Editing a nanobody against a bacterial plasmid stabilization protein

The starting design is a 115-residue nanobody, modelled with its CDR2 loop resting against a mostly helical patch of a bacterial plasmid stabilization protein. All structures and effects on binding described here are computer predictions, not measurements.

Target sequence: MEITFYPSFIKSFKKKIKNDKSLIIHFQEKLDIFKENPYDTRLKTHKLTGKLKDMYSFSISYDIRIIFSFYEKDKVIFEDVGTHDEVY

Starting nanobody: QVQLQESGGGLVQPGGSLRLSCAASGSEFSITAIGWYRQPPGKQREWVATIYVADLAEYADSVKGRFAISRDNAKNTVYLQMNDLKPEDTAVYYCNAEEGDVQSWGQGTQVTVSS

Predicted structure:
Amino acid sequence: MEITFYPSFIKSFKKKIKNDKSLIIHFQEKLDIFKENPYDTRLKTHKLTGKLKDMYSFSISYDIRIIFSFYEKDKVIFEDVGTHDEVY
Amino acid sequence: QVQLQESGGGLVQPGGSLRLSCAASGSEFSITAIGWYRQPPGKQREWVATIYVADLAEYADSVKGRFAISRDNAKNTVYLQMNDLKPEDTAVYYCNAEEGDVQSWGQGTQVTVSS
């Protein structure tokens, strides 16, 4: 699984996650799971609708989700991260 | 307290390559943001690159495509692979660890790019 981090993701990561040790640990743990299987049930991955209909999200904590899309079968783009209200 | 030790500097010809190492001791290395900064002769220190968790990394525009930062959590070490070196890359290179508002700095390693 190859992951590309878009500038929008990096900006949100630095704002919301970078200085929060708990969220950093959750991000690392979920990213390791994601690299093995992006549909692992622990991630609660689902396809989005509306404006984001070609995108997916997965959970890194109770209220923080990553928005991603597939570029190819094993290649993904991380597009944003934040709470439900921040990313939808 | 985090201690940082840089190594791998030296004299290299233009177009050459060097790999710098930043060995860290103590604390939560695997989740700590580690950066490289440089101070050219007679100039202020400038940011070069930072690696966050996993492979998430950022680079200054002046080094994009030529430098690559990487992390080996088993060795508590961050590397800066510097390719296609130019005279303007001549500087003392420092690594830096960020934990929230706290920063730790290494002693620096000299890189000189000259004919």

Numbering runs sequentially along each chain and follows no antibody scheme. In the binder's CDR2, Y52, V53 and L56 surround target F13, part of a hydrophobic patch that includes F5, I10, I24 and F27. Binder I31, in CDR1, lies against target K21, I24 and I25. Binder E28, E58 and E98 form salt bridges with target K21, K14 and K18, respectively.

Each trial edits the reference, meaning the best nanobody so far, and is compared with it.

Problem 1. Binder Y52 lies against target F13, K14 and K18, V53 meets target F13, I24 and F27, and D55 grazes target F5 and K35. What do Y52I, V53T and D55G do together?

Solution. The variant ranks far lower and is dropped. It cannot be placed reliably on the target, so its contacts are unknown. Losing a ring, adding a hydroxyl among hydrophobic residues and loosening the backbone could each contribute.

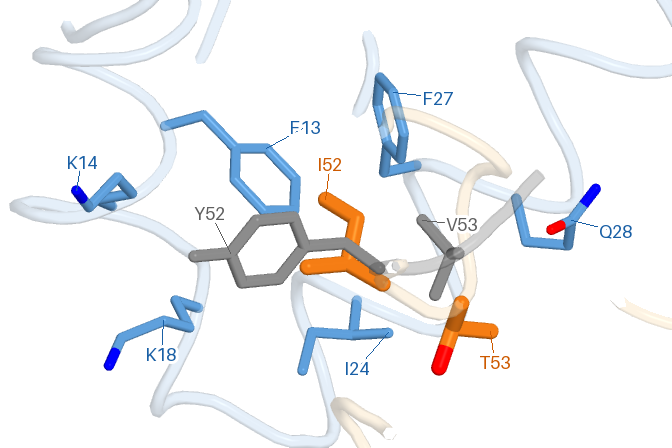
V53T and Y52I, overlaid on the reference pose near target F13, K18 and F27, with old side chains gray, new ones orange and target residues blue. These views use one predicted model apiece and draw its polar contacts as dashes; the text counts only contacts that most of the models share.

Problem 2. Binder Y52 covers target F13, K14 and K18, L56 touches target F5, I10 and F13, and G100 brushes target N19. How does a trial of Y52F, L56G and G100K fare?

Solution. It is predicted to bind far more weakly, with no dependable pose. Phenylalanine keeps the ring, but glycine removes a whole hydrophobic side chain, a plausible cost that this trial does not isolate.

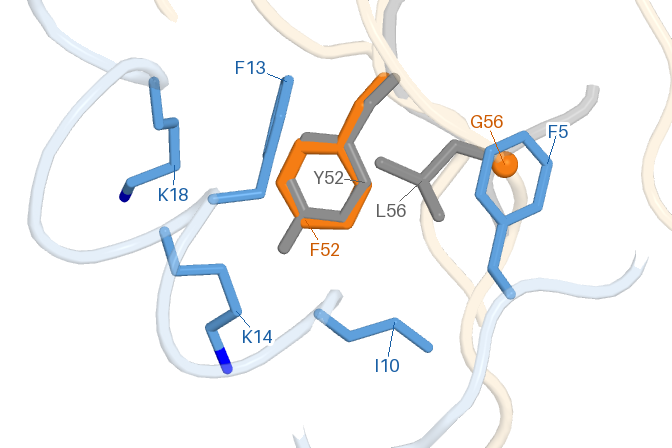
Y52F and L56G, overlaid on the reference pose near target F5, I10 and F13.

Problem 3. What if Y52L alone replaces the ring lying against target F13, K14 and K18?

Solution. The design ranks lower, and its placement is uncertain. Hydrophobic character alone seems insufficient here. Tyrosine's flat ring may fit better against the target's phenylalanine and long lysine side chains.

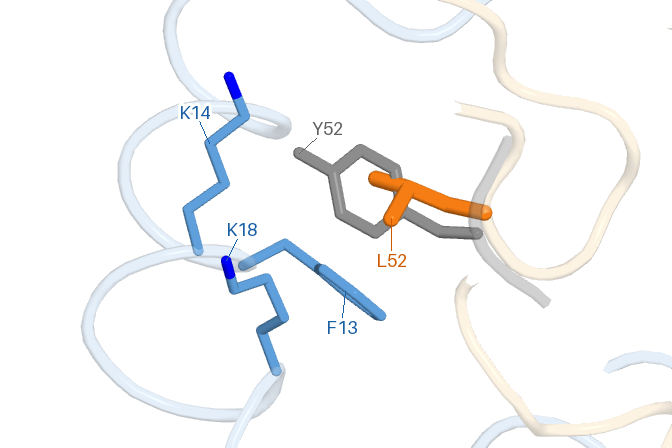
Y52L beside target F13, K14 and K18.

Problem 4. Binder I31 touches target K21, I24 and I25, Y52 sits against target F13, K14 and K18, and G100 skims target N19. What follows from I31V, Y52T and G100N?

Solution. Predicted binding is much weaker, and no clear pose emerges. Since replacing Y52 alone is already costly, the small threonine is a reasonable suspect, although the other edits may add to the loss.

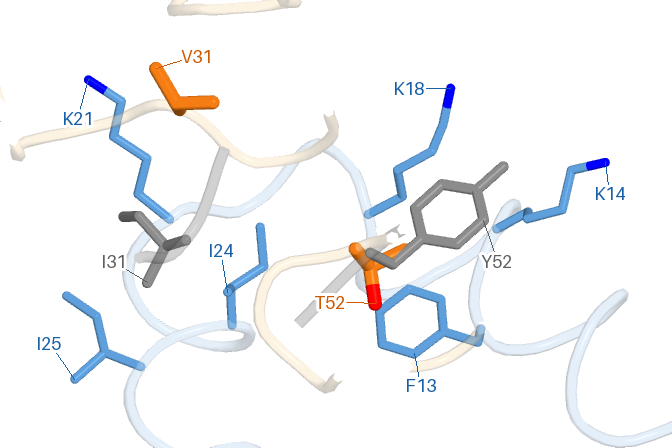
Y52T and I31V, overlaid on the reference pose near target F13, K18, I24 and I25.

Problem 5. Binder A54 just reaches target L31, L56 meets target F5, I10 and F13, and E58 touches target I10 and pairs with K14. What comes of A54G, L56M and E58S?

Solution. This combination ranks far lower and has no trustworthy pose. Serine cannot keep the salt bridge, and glycine may make CDR2 too flexible, but their effects cannot be separated.

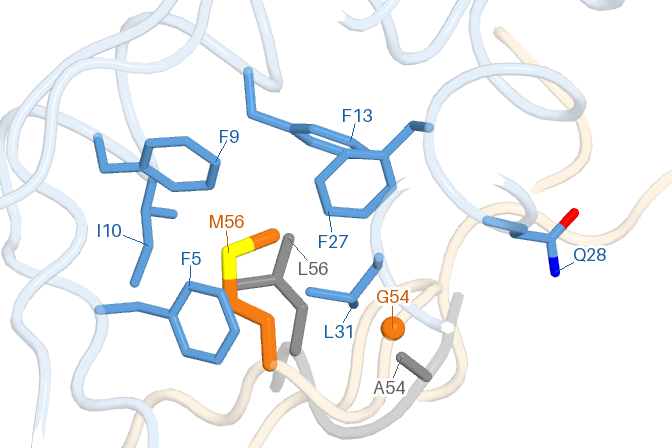
L56M and A54G near target F5, F13, F27 and L31.

Problem 6. Binder E28 pairs with target K21, Y52 rests on target F13, K14 and K18, and A54 grazes target L31. Where do E28T, Y52R and A54N leave the design?

Solution. It lands far below the reference, with its contacts unresolved. Removing an acid and adding arginine makes the binder more positive, which probably suits this lysine-rich surface poorly.

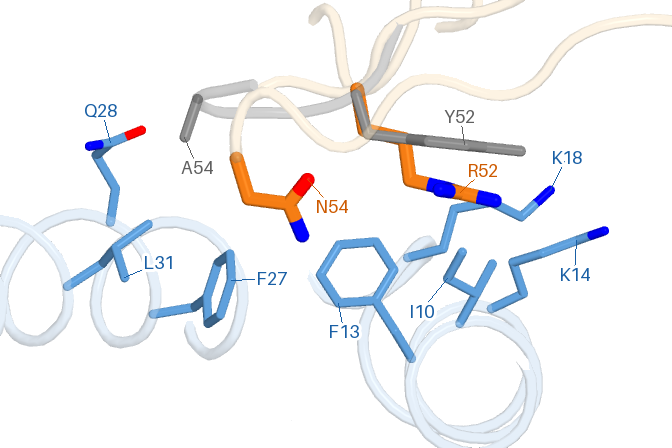
Y52R and A54N, overlaid on the reference pose near target K14, K18 and L31.

Problem 7. Binder I31 leans on target K21, I24 and I25, Y52 on target F13, K14 and K18, and A54 lightly on target L31. What is the effect of I31P, Y52D and A54L?

Solution. The variant is predicted to bind far more weakly and finds no convincing position. Aspartate complements lysine in charge but cannot cover target F13 as a ring does. Proline might also distort CDR1.

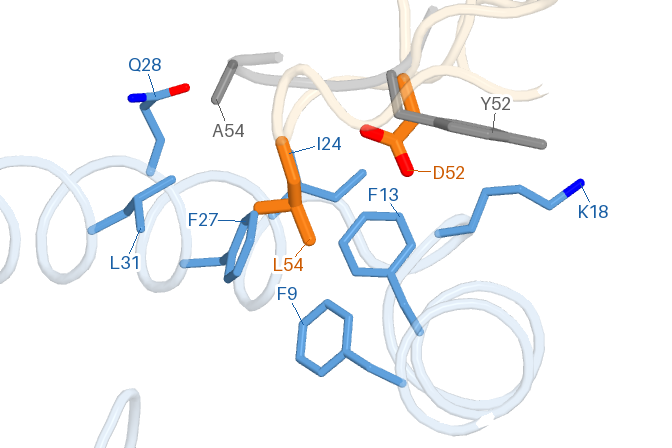
A54L and Y52D, overlaid on the reference pose near target F13, F27 and L31.

Problem 8. Binder A54 makes only a glancing contact with target L31. What does A54S do by itself?

Solution. It ranks far lower, a large effect for one added hydroxyl. There is no reliable pose to explain why. Possibly such a short side chain holds its polar group near hydrophobic residues without reaching a hydrogen-bond partner.

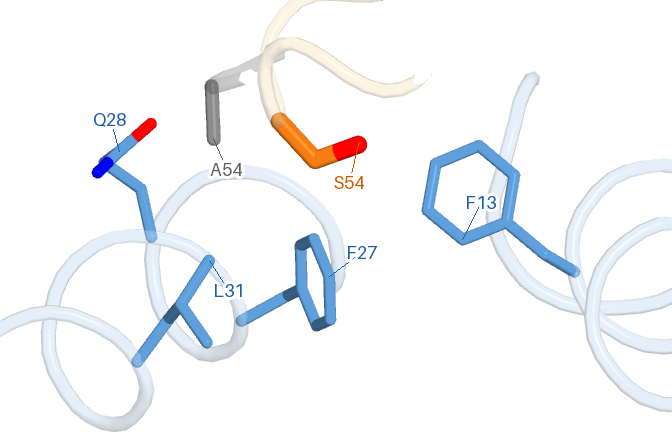
A54S, overlaid on the reference pose near target F27, Q28 and L31.

Problem 9. Binder Y52 contacts target F13, K14 and K18, V53 contacts target F13, I24 and F27, and G100 brushes target N19. How do Y52R, V53N and G100Y compare?

Solution. Binding is predicted to be much weaker, and the arrangement is uncertain. The likely costs include losing the tyrosine at position 52 and putting a positive charge beside the target's lysines.

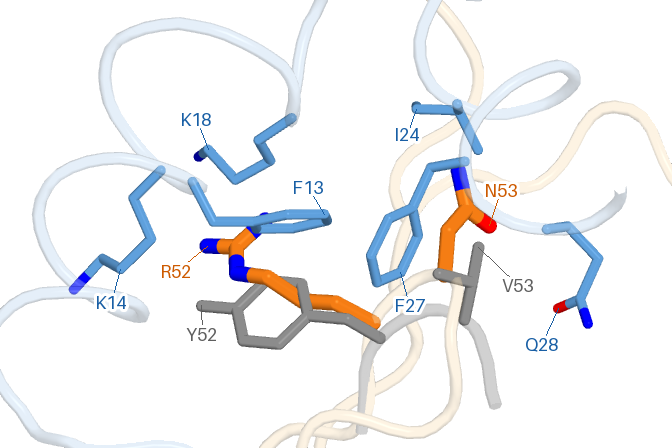
Y52R and V53N, overlaid on the reference pose near target F13, K14, K18 and F27.

Problem 10. Binder V53 sits among target F13, I24 and F27. What happens with V53Q?

Solution. The design ranks about the same, so the reference keeps valine. Glutamine touches target I24 and forms a hydrogen bond to the backbone of target K18. Meanwhile, binder E28 loses its salt bridge, and binder I31 leaves target I24 and I25. The new bond may offset the lost contacts.

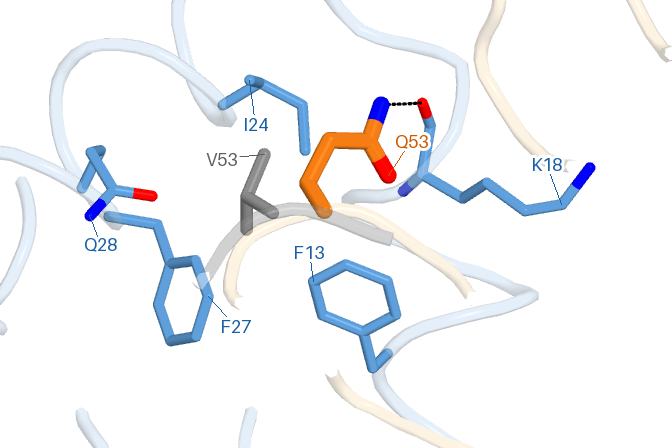
V53Q among target F13, K18, I24 and F27.

Problem 11. Binder G100, in CDR3, scarcely meets target N19. What does G100R bring?

Solution. Predicted binding is essentially unchanged, and the edit is not kept. Arginine also only grazes target N19, while binder I31 loses contact with target I25. Position 100 appears peripheral enough to accept a large side chain.

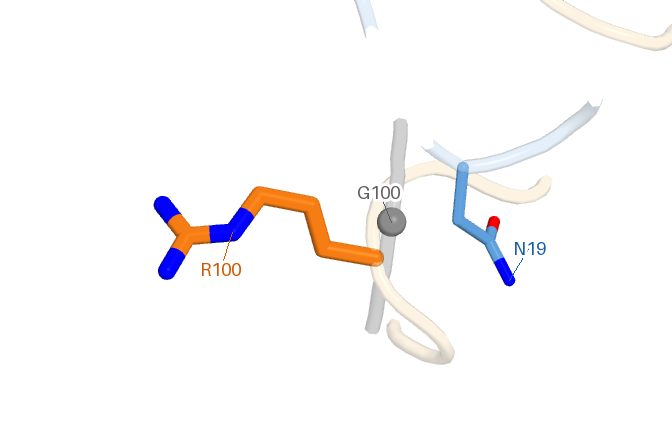
G100R beside target N19.

Problem 12. Binder I31 meets target K21, I24 and I25, Y52 meets target F13, K14 and K18, and E58 touches target I10 while pairing with K14. What results from I31L, Y52W and E58V?

Solution. The variant ranks far lower, without a credible pose. Valine gives up the charge pair, and tryptophan may be too bulky for the tyrosine's place. Neither is tested alone.

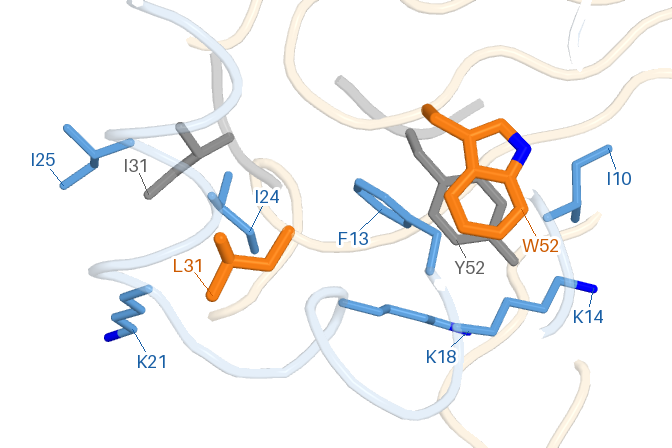
Y52W and I31L near target F13, K14, K18 and I24.

Problem 13. Binder E28 forms a salt bridge with target K21. How does the shorter acid of E28D fare?

Solution. It ranks about level with the reference, which is still the starting design. Aspartate makes the same salt bridge, presumably because the flexible lysine accommodates either length.

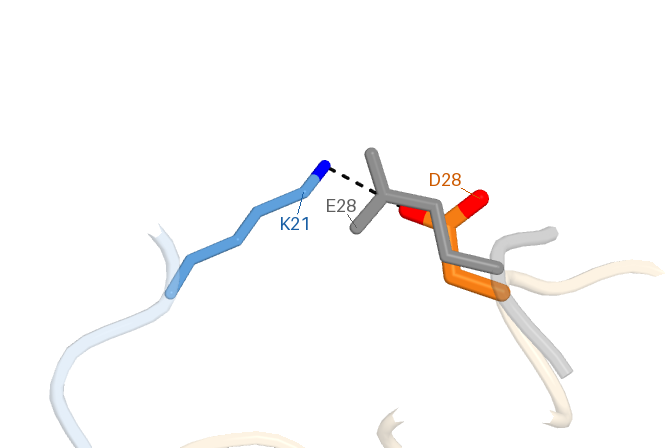
E28D beside target K21.

Problem 14. Binder T32 has no steady target contact, A54 grazes target L31, and L56 touches target F5, I10 and F13. What do T32V, A54Q and L56M do together?

Solution. The variant is predicted to bind more tightly and becomes the reference, carrying all three edits forward. Q54 lies against target F27 and L31 and forms hydrogen bonds with target Q28 and K35. M56 spreads across target F5, F9, F13 and F27. V32 has no lasting contact, and binder I31 loses target I25.

Glutamine seems long enough to cross the hydrophobic surface and reach polar partners, as serine may not. Flexible methionine plausibly suits the phenylalanine cluster, although it also appears in the much lower-ranked trial 5. No single edit can take the credit.

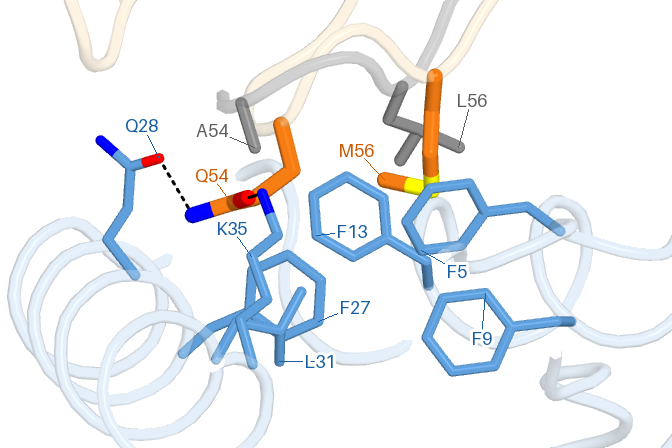
L56M and A54Q among target F5, F9, F13, F27, Q28, L31 and K35.

Problem 15. Binder Y52 still touches target F13, K14 and K18, V53 now meets target F13, I24, F27 and Q28, and E58 touches target I10 and pairs with K14. What follows from Y52W, V53F and E58P?

Solution. The design ranks far lower and cannot be positioned with confidence. Two enlarged neighbors may crowd the interface, while proline removes the salt bridge and constrains the backbone.

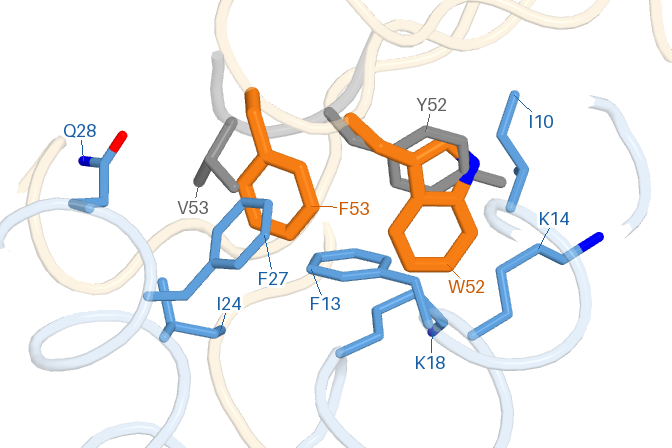
V53F and Y52W, overlaid on the reference pose near target F13, K18, I24 and F27.

Problem 16. Binder F29, in CDR1, makes no consistent contact with the target. What is the effect of F29S?

Solution. It ranks higher and becomes the reference. Serine makes no steady contact either, but the interface shifts. Binder V32 gains target K18, and binder Y52 gains target I10. Binder E28 loses its salt bridge, and binder I31 leaves target K21 and I24. Removing the bulky ring may let CDR1 settle differently, though the contacts alone do not explain the net gain.

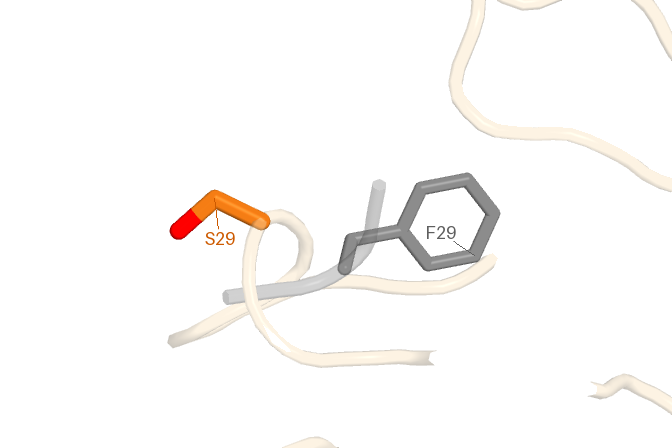
F29S, with no target residue close enough to be drawn.

Problem 17. Binder V53 now rests against target F13, F27 and Q28. What does V53I change?

Solution. Predicted binding stays about the same, and valine remains. Isoleucine keeps those contacts and adds target I24, while binder Q54 gains target F5. There seems to be room for an extra carbon, but more contacts need not raise the rank.

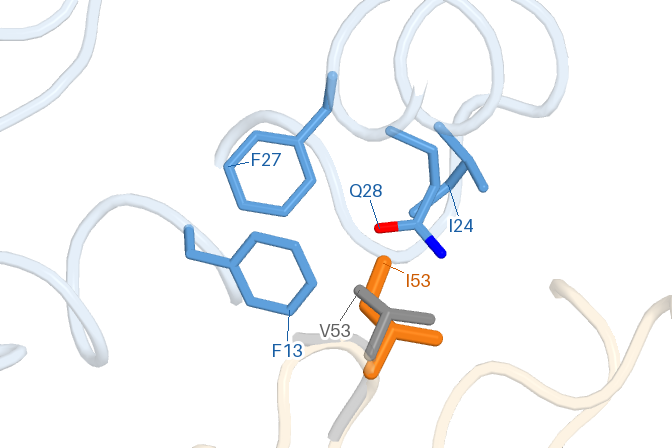
V53I among target F13, I24, F27 and Q28.

Problem 18. Binder A33 has no stable contact with the target. How does A33G turn out?

Solution. It ranks roughly level and is not carried forward. Glycine likewise has no steady target contact, and binder Y52 loses target I10, apparently at little cost.

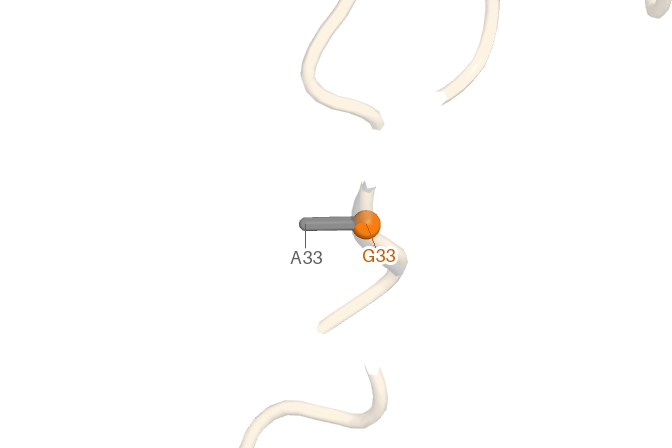
A33G, with no target residue near enough to appear.

The best design overall comes from trial 16. It carries F29S, T32V, A54Q and L56M, ranks far higher than the start and has a confidently predicted interface.

Final nanobody: QVQLQESGGGLVQPGGSLRLSCAASGSESSIVAIGWYRQPPGKQREWVATIYVQDMAEYADSVKGRFAISRDNAKNTVYLQMNDLKPEDTAVYYCNAEEGDVQSWGQGTQVTVSS

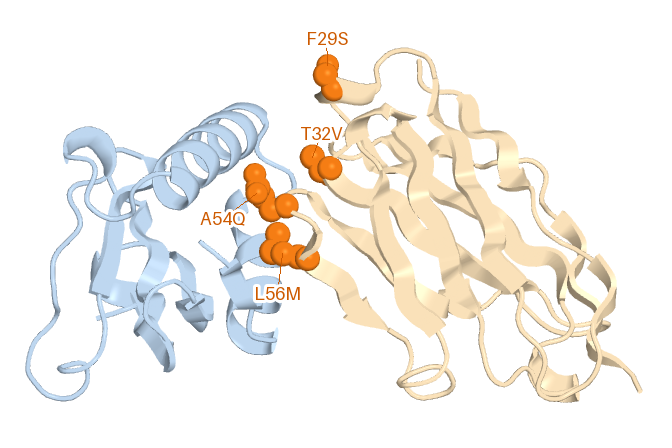
The whole final complex, with the target pale blue, the binder pale orange and side chains that differ from the start as orange spheres.

The predictions favor a binder whose CDR2 covers the target's phenylalanine-rich patch. Tyrosine is preferred at binder position 52, against target I10, F13, K14 and K18. Position 53 takes valine or isoleucine, and glutamine is tolerated in the starting design. The favored combination has a long, polar-tipped Q54 reaching target Q28 and K35, and a flexible, hydrophobic M56 among the target's rings. Around this center, acidic E58 and E98 of the binder pair with target K14 and K18, although E98 is never varied. In CDR1, V32 lies against target K18 and I24, serine outranks phenylalanine at position 29, and the salt bridge from position 28 appears dispensable.

The predictions argue most directly against leucine at binder position 52 and serine at 54. Every variant that replaces Y52 ranks lower. So does every variant that removes the acid at 58, puts glycine at 56 or enlarges both 52 and 53, though those warnings rest on combined edits.